A methionine at the very start of the chain marked this site on HPr, a phosphocarrier protein from Bacteroidota. It led into a strand flanked by a helix and by the exposed face of a β-sheet. The binder was an antibody Fv. All structures and binding effects here were computed rather than measured, and may be mistaken.

Target sequence: MISKDYVIYSAAGIHARPATALIKLAKTYQSVISLKKGDKTVRLNSMLNILAMATQAGDTLTVLVEGPDETEAAAAIDTFFTEQLKNL

Starting design: VH: EVQLVESGGGLVQPGGSLRLSCAASGFSISNYSIHWVRQAPGKGLEWVASINLIFGFTSYADSVKGRFTISADTSKNTAYLQMNSLRAEDTAVYYCARNIWGTSRWISLNALAYWGQGTLVTVSS VL: DIQMTQSPSSLSASVGDRVTITCRASQSIGYNSVAWYQQKPGKAPKLLIYSASYLQSGVPSRFSGSRSGTDFTLTISSLQPEDFATYYCQQNGYYSILTFGQGTKVELK

Backbone model:
């Protein structure tokens, strides 16, 4: 299992459009991907689960990945949080 | 404060069974992985089994596959190691351990930051 | 299977010495996924280094770790009396599998 922490700078946090993109990204990989904030951990397989995190600007999210293609998934997640999220 | 306490060790005959417990406090095991590592008298560390409670995965060393089962009861915040068909070479101190926290970089979480005190299992006639 | 071959198996050193312990992986390891542990007799292991080079909280800065290819190194820059112990490397970069090295006993000369 690998992980990385991301600080969220988006004023809207993780709303429906970014959440849809994350679910689509997660479906590309065989690895299982989850988000953790505090003691809450949710899988990237449901819009409701992601929105229930209630992520706000300034929050730290931990992304957790485990599986045979976890390296490729990690690279895609980096691109999402550093480049794509700001346009959504 | 994070703590792990093993129990259930003792003397058992070859072919016997024993169940070890790893009681956790100061954190919820459902957010981590729990690992069993053993050390035979005068020997090095040997990984035995892991349970990743975030994803529900288990893994075992080849030396114990089919004989040992790792499990957890999240309502009791406790992990277990069921040991069946015990052999003399299973004689060891058994530790339970928890993985590390994540960082701002991609890292493997399976470095073992917190360890219990160990419980002795002796398999002897 | 990944093998972790640790060397030396033992060494004798004096307080103040620079001590170097090497662990070789039989295969490439992703994410620098090697940890180092210290163990004293009758005690549980203590994590010193994770991810090859990151110091665990509360560990003195005289401990450091590095990687060169499949070779991983633990260095104690100036050995202290409390550092006489056995040291283990551990790979944790293979999905769901952990492997320890054989250990290195550091003894007072």
């Amino acid at each position: 299992m690998i992980s990385k922490d991301y600080v969220i700078y988006s004023a809207a946090g993780i709303h429906a459009r970014p959440a849809t993109a994350l679910i689509k990204l997660a479906k590309t990989y065989q690895s299982v991907i989850s988000l953790k904030k505090g003691d809450k951990t949710v899988r990237l397989n449901s819009m409701l689960n992601i929105l229930a995190m209630a992520t706000q600007a300034g929050d730290t999210l931990t992304v957790l990945v485990e599986g045979p293609d976890e390296t490729e998934a990690a690279a895609a997640i980096d691109t999402f949080f550093t480049e794509q999220l700001k346009n959504l | 404060e994070v703590q792990l306490v093993e129990s259930g060790g003792g003397l058992v005959q070859p072919g016997g069974s024993l169940r070890l417990s790893c009681a956790a406090s100061g954190f919820s095991i459902s957010n981590y992985s729990i690992h069993w590592v053993r050390q035979a008298p005068g020997k090095g560390l040997e990984w035995v089994a892991s349970i990743n409670l975030i994803f529900g995965f288990t893994s075992y060393a080849d030396s114990v596959k089919g004989r040992f089962t790792i499990s957890a009861d999240t309502s009791k915040n406790t992990a277990y190691l069921q040991m069946n068909s015990l052999r003399a070479e299973d004689t060891a101190v058994y530790y339970c351990a928890r993985n590390i926290w994540g960082t701002s970089r991609w890292i493997s979480l399976n470095a073992l930051a917190y360890w219990g005190q160990g419980t002795l299992v002796t398999v002897s006639s | 299977d990944i093998q972790m071959t640790q060397s030396p198996s033992s060494l004798s050193a004096s307080v103040g010495d620079r001590v170097t312990i090497t662990c070789r992986a039989s295969q490439s390891i992703g994410y620098n996924s090697v940890a180092w542990y210290q163990q004293k007799p009758g005690k549980a292991p203590k994590l010193l280094i994770y991810s090859a080079s990151y110091l665990q909280s509360g560990v003195p800065s005289r401990f450091s770790g590095s990687r060169s290819g499949t070779d991983f190194t633990l260095t104690i820059s100036s050995l202290q009396p409390e550092d006489f112990a056995t040291y283990y490397c551990q790979q944790n970069g293979y999905y769901s599998i952990l492997t320890f090295g054989q250990g290195t006993k550091v003894e007072l000369k």

Numbering is sequential along each chain. Binder residues carry HC or LC, for heavy or light chain, and all others are the target's. The baseline is the best design so far.

Initially, CDR-H3 ran along the first strand, with HC Thr103, HC Ile107 and HC Leu109 making backbone hydrogen bonds to Asp5, Ser3 and Met1. HC Trp106 lay between sheet and helix, CDR-H2 covered the sheet around Val32, and the light chain reached Ile2, Glu66, Gly67 and Thr71.

In trial 1, the variant with HC Phe57 to Tyr and HC Ile107 to Val was predicted to gain affinity. In CDR-H2, HC Phe57 had rested against Val32 and Glu66. Tyrosine left Val32 but hydrogen-bonded to Glu66, a natural partner for its hydroxyl, while HC Asn52 lost its bond to that glutamate. HC Val107 kept the backbone bond to Ser3. LC Tyr31 also reached Ala74, and LC Tyr94 reached Gly67 and Pro68. Both substitutions were carried forward, their separate effects unknown.

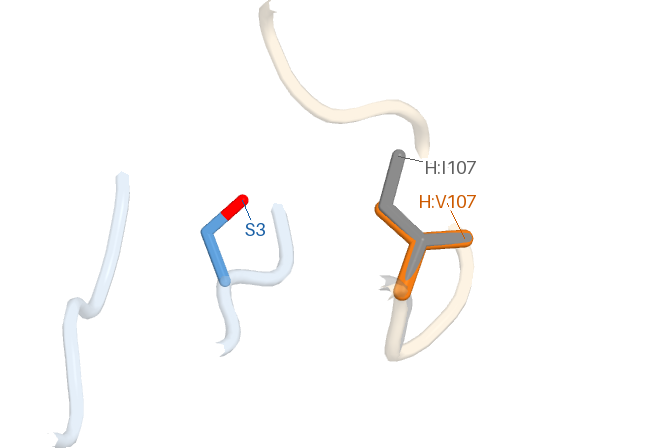
HC Ile107 to Val beside Ser3, with the old side chain gray, the new one orange and target residues blue. Each close-up shows one of several predicted models, with close polar atoms joined by dashes; some don't hold up in repeat predictions, and the text doesn't count them.

Under trial 2's HC Tyr57 to Phe, HC Val107 to Ile and LC Ile97 to Thr, predicted binding was far worse. The complex could not be modelled with confidence, and the baseline stood. This was the starting design plus LC Thr97, so the CDR-L3 isoleucine may have supported its loop despite having no steady target contact.

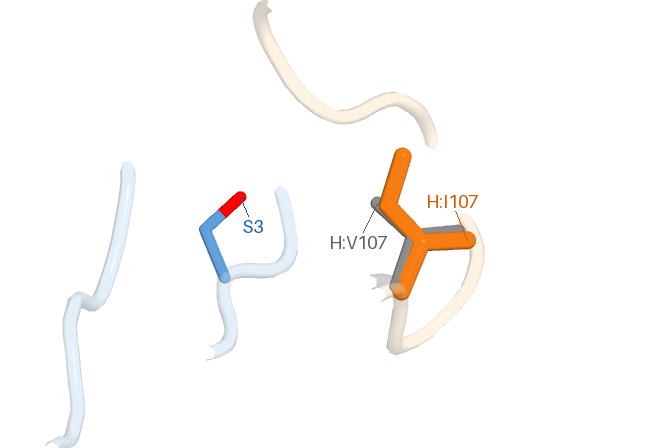
HC Val107 to Ile beside Ser3.

In trial 3, HC Asn52 to Ser, HC Gly102 to Val and HC Ser104 to Gly were expected to lower affinity sharply. No reliable pose emerged, and none was kept. The original residues had only grazed Met1, Glu66 and the first strand, so lost contacts explained little. Moving a flexible glycine within CDR-H3 may have changed its shape.

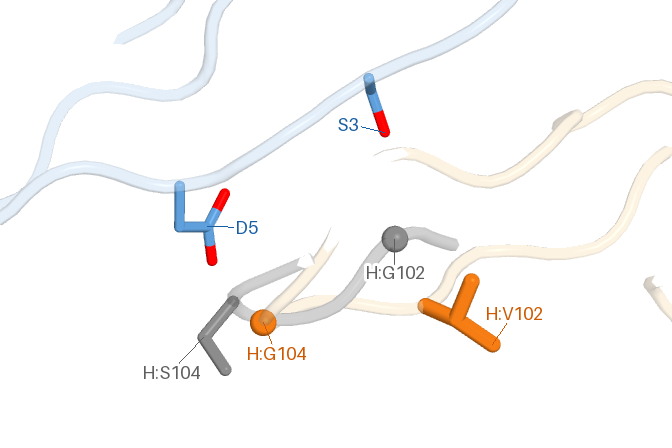
HC Ser104 to Gly and HC Gly102 to Val near Ser3 and Asp5.

The trial 4 variant, HC Asn110 to Ile with LC Tyr95 to His, lost much of its predicted affinity. Its placement was uncertain, and it was dropped. HC Asn110 had hardly met Met1, but LC Tyr95 had leaned on Glu66 and hydrogen-bonded to it through the backbone. A smaller ring may have supported that arrangement less well.

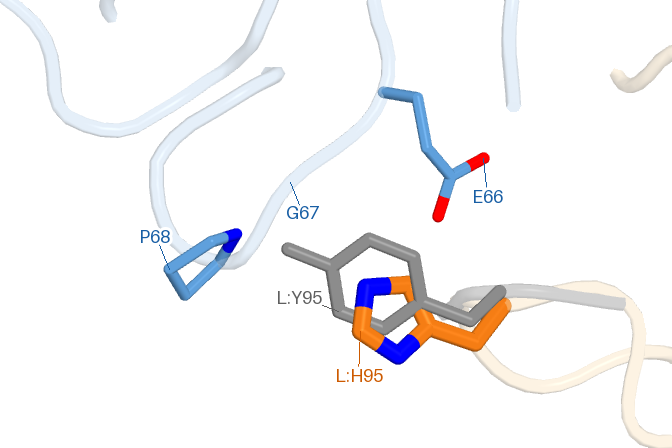
LC Tyr95 to His near Glu66, Gly67 and Pro68.

Under trial 5's HC Phe55 to Tyr, HC Ser104 to Pro and LC Tyr94 to Leu, predicted binding was better. HC Tyr55 kept the CDR-H2 ring against Met1, Val32 and Ser34 and added a hydrogen bond to Ser34, giving up contacts with Arg43 and Leu64 through Glu66. HC Pro104, like the serine, only brushed Lys4 and Asp5, but may have stiffened CDR-H3. LC Leu94 retained Gly67 while releasing Pro68 and Glu70. All three entered the baseline, with no single one shown to be responsible.

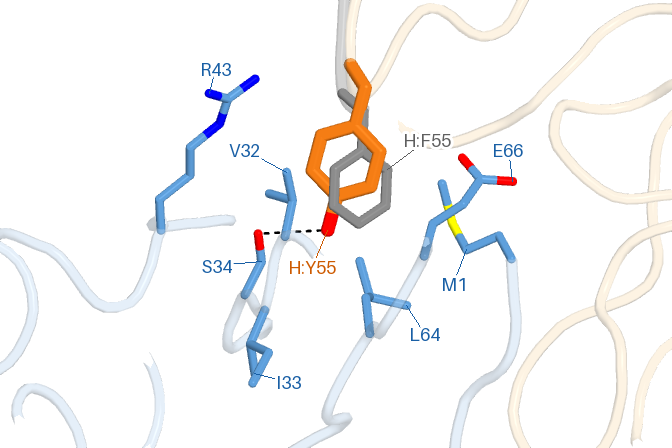
HC Phe55 to Tyr among Met1, Val32, Ser34, Leu64 and Glu66.

In trial 6, HC Tyr55 to Asp, HC Tyr57 to Trp and HC Thr103 to Ser were expected to reduce affinity greatly. The set gave no dependable pose and was discarded. Aspartate removed the ring covering Met1 and Val32 and put a negative charge near Glu66, while tryptophan lacked the hydroxyl suited to that glutamate. Either seemed a likelier cause than serine, since HC Thr103 had bonded to Asp5 through its backbone.

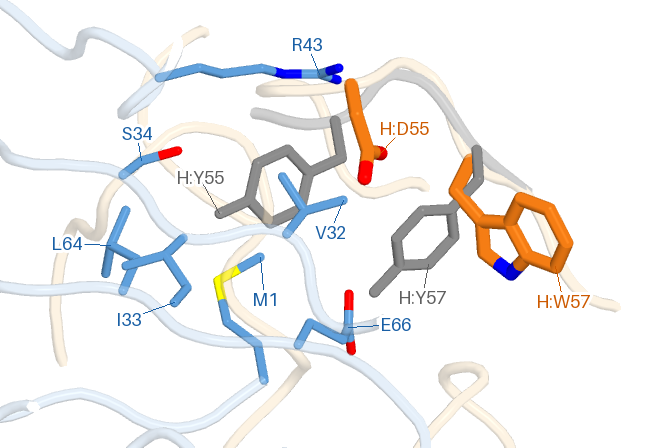
HC Tyr55 to Asp and HC Tyr57 to Trp, overlaid on the baseline pose near Met1, Val32, Ser34 and Glu66.

In trial 7, the variant with HC Asn31 to Ser, HC Arg105 to Lys and LC Leu94 to Ile was predicted to lose considerable affinity. In CDR-H1, the shorter serine only skimmed Lys36, where asparagine had packed. HC Lys105 remained marginal at Ser3 and Lys4, and LC Ile94 still met Gly67. Such small changes did not explain so large a drop. The baseline stayed.

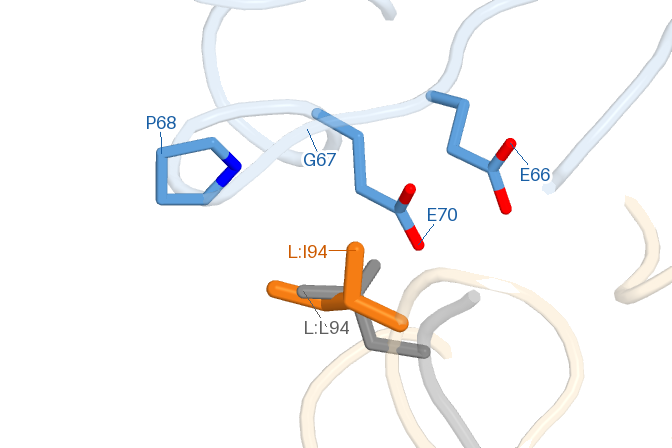
LC Leu94 to Ile near Glu66, Gly67, Pro68 and Glu70.

Under trial 8's HC Trp106 to Phe and HC Ser108 to Lys, modelled binding was much worse. No convincing complex formed, and both were set aside. The tryptophan had filled a largely hydrophobic pocket lined by Ile2, Tyr6, Val63, Val65, Ala74 and Ile77, and hydrogen-bonded to Asp78. Phenylalanine offered less surface and no donor. Lysine also added bulk and charge where serine had just touched Met1 and Ile2.

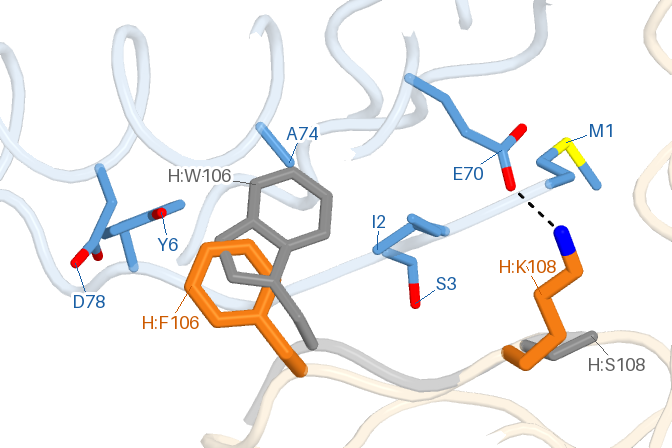
HC Trp106 to Phe and HC Ser108 to Lys near Met1, Ile2, Tyr6, Ala74 and Asp78.

In trial 9, HC Gly102 to Ala, HC Arg105 to Ser and HC Ser108 to Asn were expected to lower affinity steeply. HC Asn108 gained packing on Ile2 and HC Ser105 stayed peripheral, but HC Ala102 made no steady contact, and HC Thr103 lost its backbone bond to Asp5. That end of the strand pairing had apparently loosened. The variant was not retained.

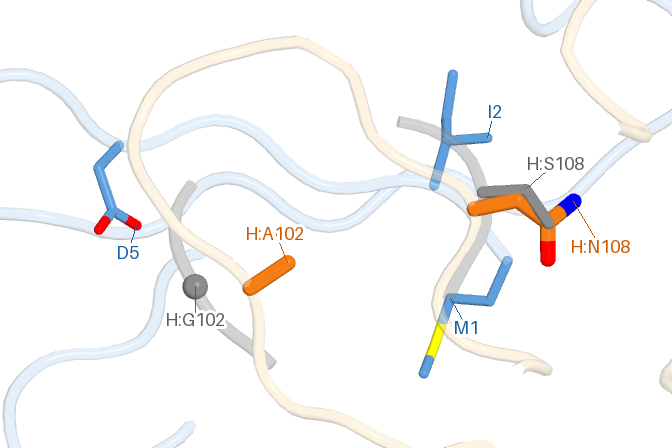
HC Ser108 to Asn and HC Gly102 to Ala near Met1, Ile2 and Asp5.

The trial 10 variant, with HC Ile54 to Val, HC Pro104 to Lys and HC Ser108 to Leu, fell far in predicted affinity. It had no trustworthy pose and went no further. Valine shortened the CDR-H2 side chain resting on Leu64, lysine removed proline's constraint near Lys4, and leucine added bulk beside Met1 and Ile2. Any could have contributed.

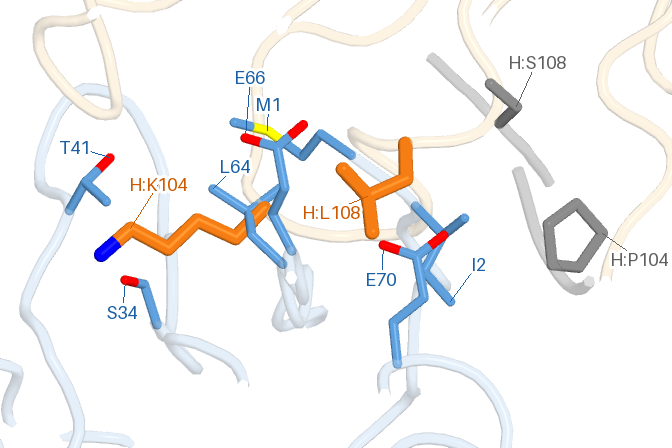
HC Ser108 to Leu and HC Pro104 to Lys, overlaid on the baseline pose with Met1, Ile2, Leu64 and Glu66.

Under trial 11's HC Pro104 to Leu and HC Trp106 to Phe, computed binding was far worse. The pose was unresolved, and the baseline held. Phenylalanine had now appeared in two large losses with different partners, suggesting that it underfilled the pocket, although losing the proline could also have mattered.

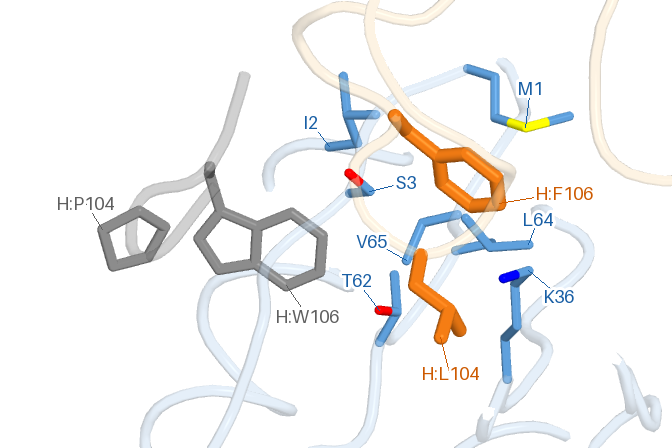
HC Trp106 to Phe and HC Pro104 to Leu, overlaid on the baseline pose with Ile2, Ser3, Thr62 and Val65.

In trial 12, HC Asn31 to Gln, HC Tyr55 to Gln and HC Trp106 to Tyr were expected to cut affinity severely. The variant could not be placed reliably and was dropped. It lengthened the side chain at Lys36, removed the ring over Val32 and put a smaller, hydroxyl-tipped ring in the hydrophobic pocket. Both aromatic anchors were probably weakened.

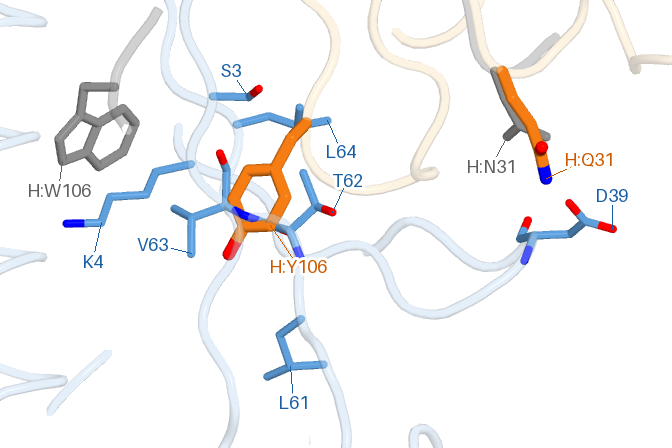
HC Trp106 to Tyr and HC Asn31 to Gln, overlaid on the baseline pose with Ser3, Lys4, Asp39 and Val63.

The trial 13 variant, HC Tyr55 to Phe with HC Ser108 to Pro, was predicted to lose a great deal of affinity. It yielded no credible pose and was not adopted. Phenylalanine gave up the bond to Ser34 but had fitted there before. Proline was more suspect, because it restricted the backbone between the residues paired with Ser3 and Met1.

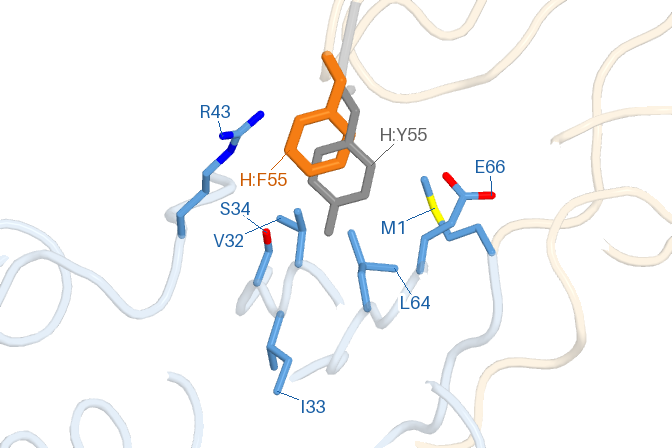
HC Tyr55 to Phe, overlaid on the baseline pose near Met1, Val32, Ser34 and Glu66.

Under trial 14's HC Tyr55 to Phe and HC Thr103 to Ser, predicted binding was about the same. Phenylalanine traded Ser34 for packing on Leu64, Val65 and Glu66 and a backbone hydrogen bond with Arg43. HC Ser103 preserved the backbone bond to Asp5. The baseline was unchanged, but this tolerance pointed to proline as the cause in trial 13 and to the CDR-H2 substitutions in trial 6.

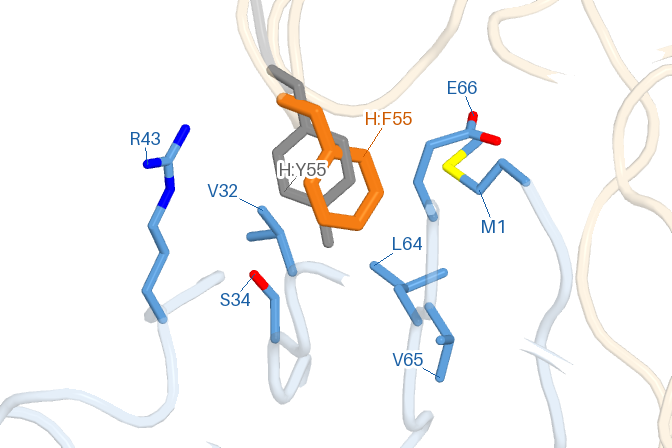
HC Tyr55 to Phe among Met1, Val32, Ser34, Arg43, Leu64, Val65 and Glu66.

In trial 15, HC Gly102 to Pro, HC Ser108 to Asn and LC Asn92 to Ala were expected to raise affinity. Proline packed on Thr62, where glycine had only grazed the first strand, and asparagine settled against Ile2. LC Ala92, like its predecessor, made no steady contact. HC Tyr55 gained hydrogen bonds to the Val32 and Leu64 backbones, while HC Trp101 left Lys36 and LC Tyr31 left Ala74. All three were carried forward. HC Asn108 had also appeared in trial 9, so its surroundings probably mattered, and here the Asp5 bond survived.

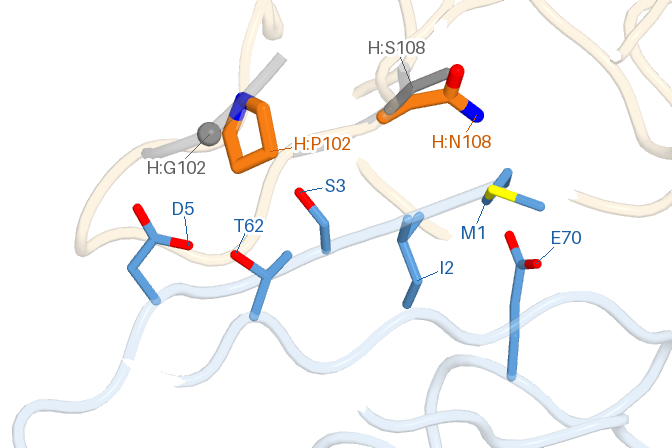
HC Gly102 to Pro and HC Ser108 to Asn near Ile2, Asp5 and Thr62.

The trial 15 design was the best overall, with a confidently modelled interface and far better predicted binding than the start. It carried HC Tyr55, Tyr57, Pro102, Pro104, Val107 and Asn108, and LC Ala92 and Leu94.

Final design: VH: EVQLVESGGGLVQPGGSLRLSCAASGFSISNYSIHWVRQAPGKGLEWVASINLIYGYTSYADSVKGRFTISADTSKNTAYLQMNSLRAEDTAVYYCARNIWPTPRWVNLNALAYWGQGTLVTVSS VL: DIQMTQSPSSLSASVGDRVTITCRASQSIGYNSVAWYQQKPGKAPKLLIYSASYLQSGVPSRFSGSRSGTDFTLTISSLQPEDFATYYCQQAGLYSILTFGQGTKVELK

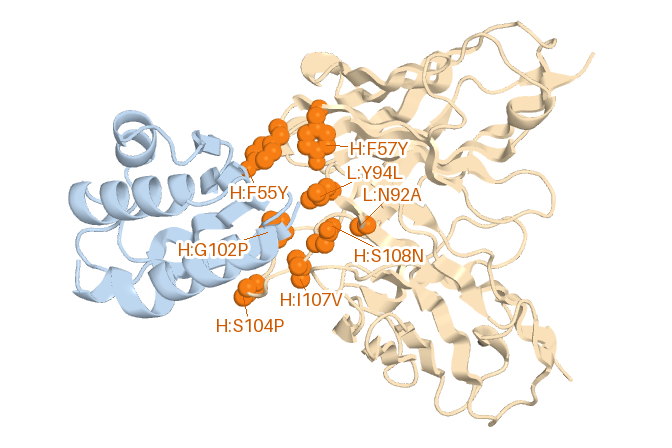
The final complex, with the target pale blue, the binder pale orange and side chains that differ from the start as orange spheres.

The predictions favored a CDR-H3 whose backbone paired with Met1, Ser3 and Asp5 through HC 109, 107 and 103, with tryptophan at HC 106 filling the pocket between sheet and helix. On the sheet, they favored tyrosine or phenylalanine at HC 55 over Met1 and Val32. The best design also had isoleucine at HC 54 on Leu64, tyrosines at HC 57 and LC 95 on Glu66, and asparagine at HC 31 against Lys36 and Asp39. Proline suited HC 102 and 104 in the combinations tried. The predictions argued against smaller rings at HC 106, nonaromatic polar residues at HC 55, and proline or bulky side chains at HC 108, although none of these was tried alone.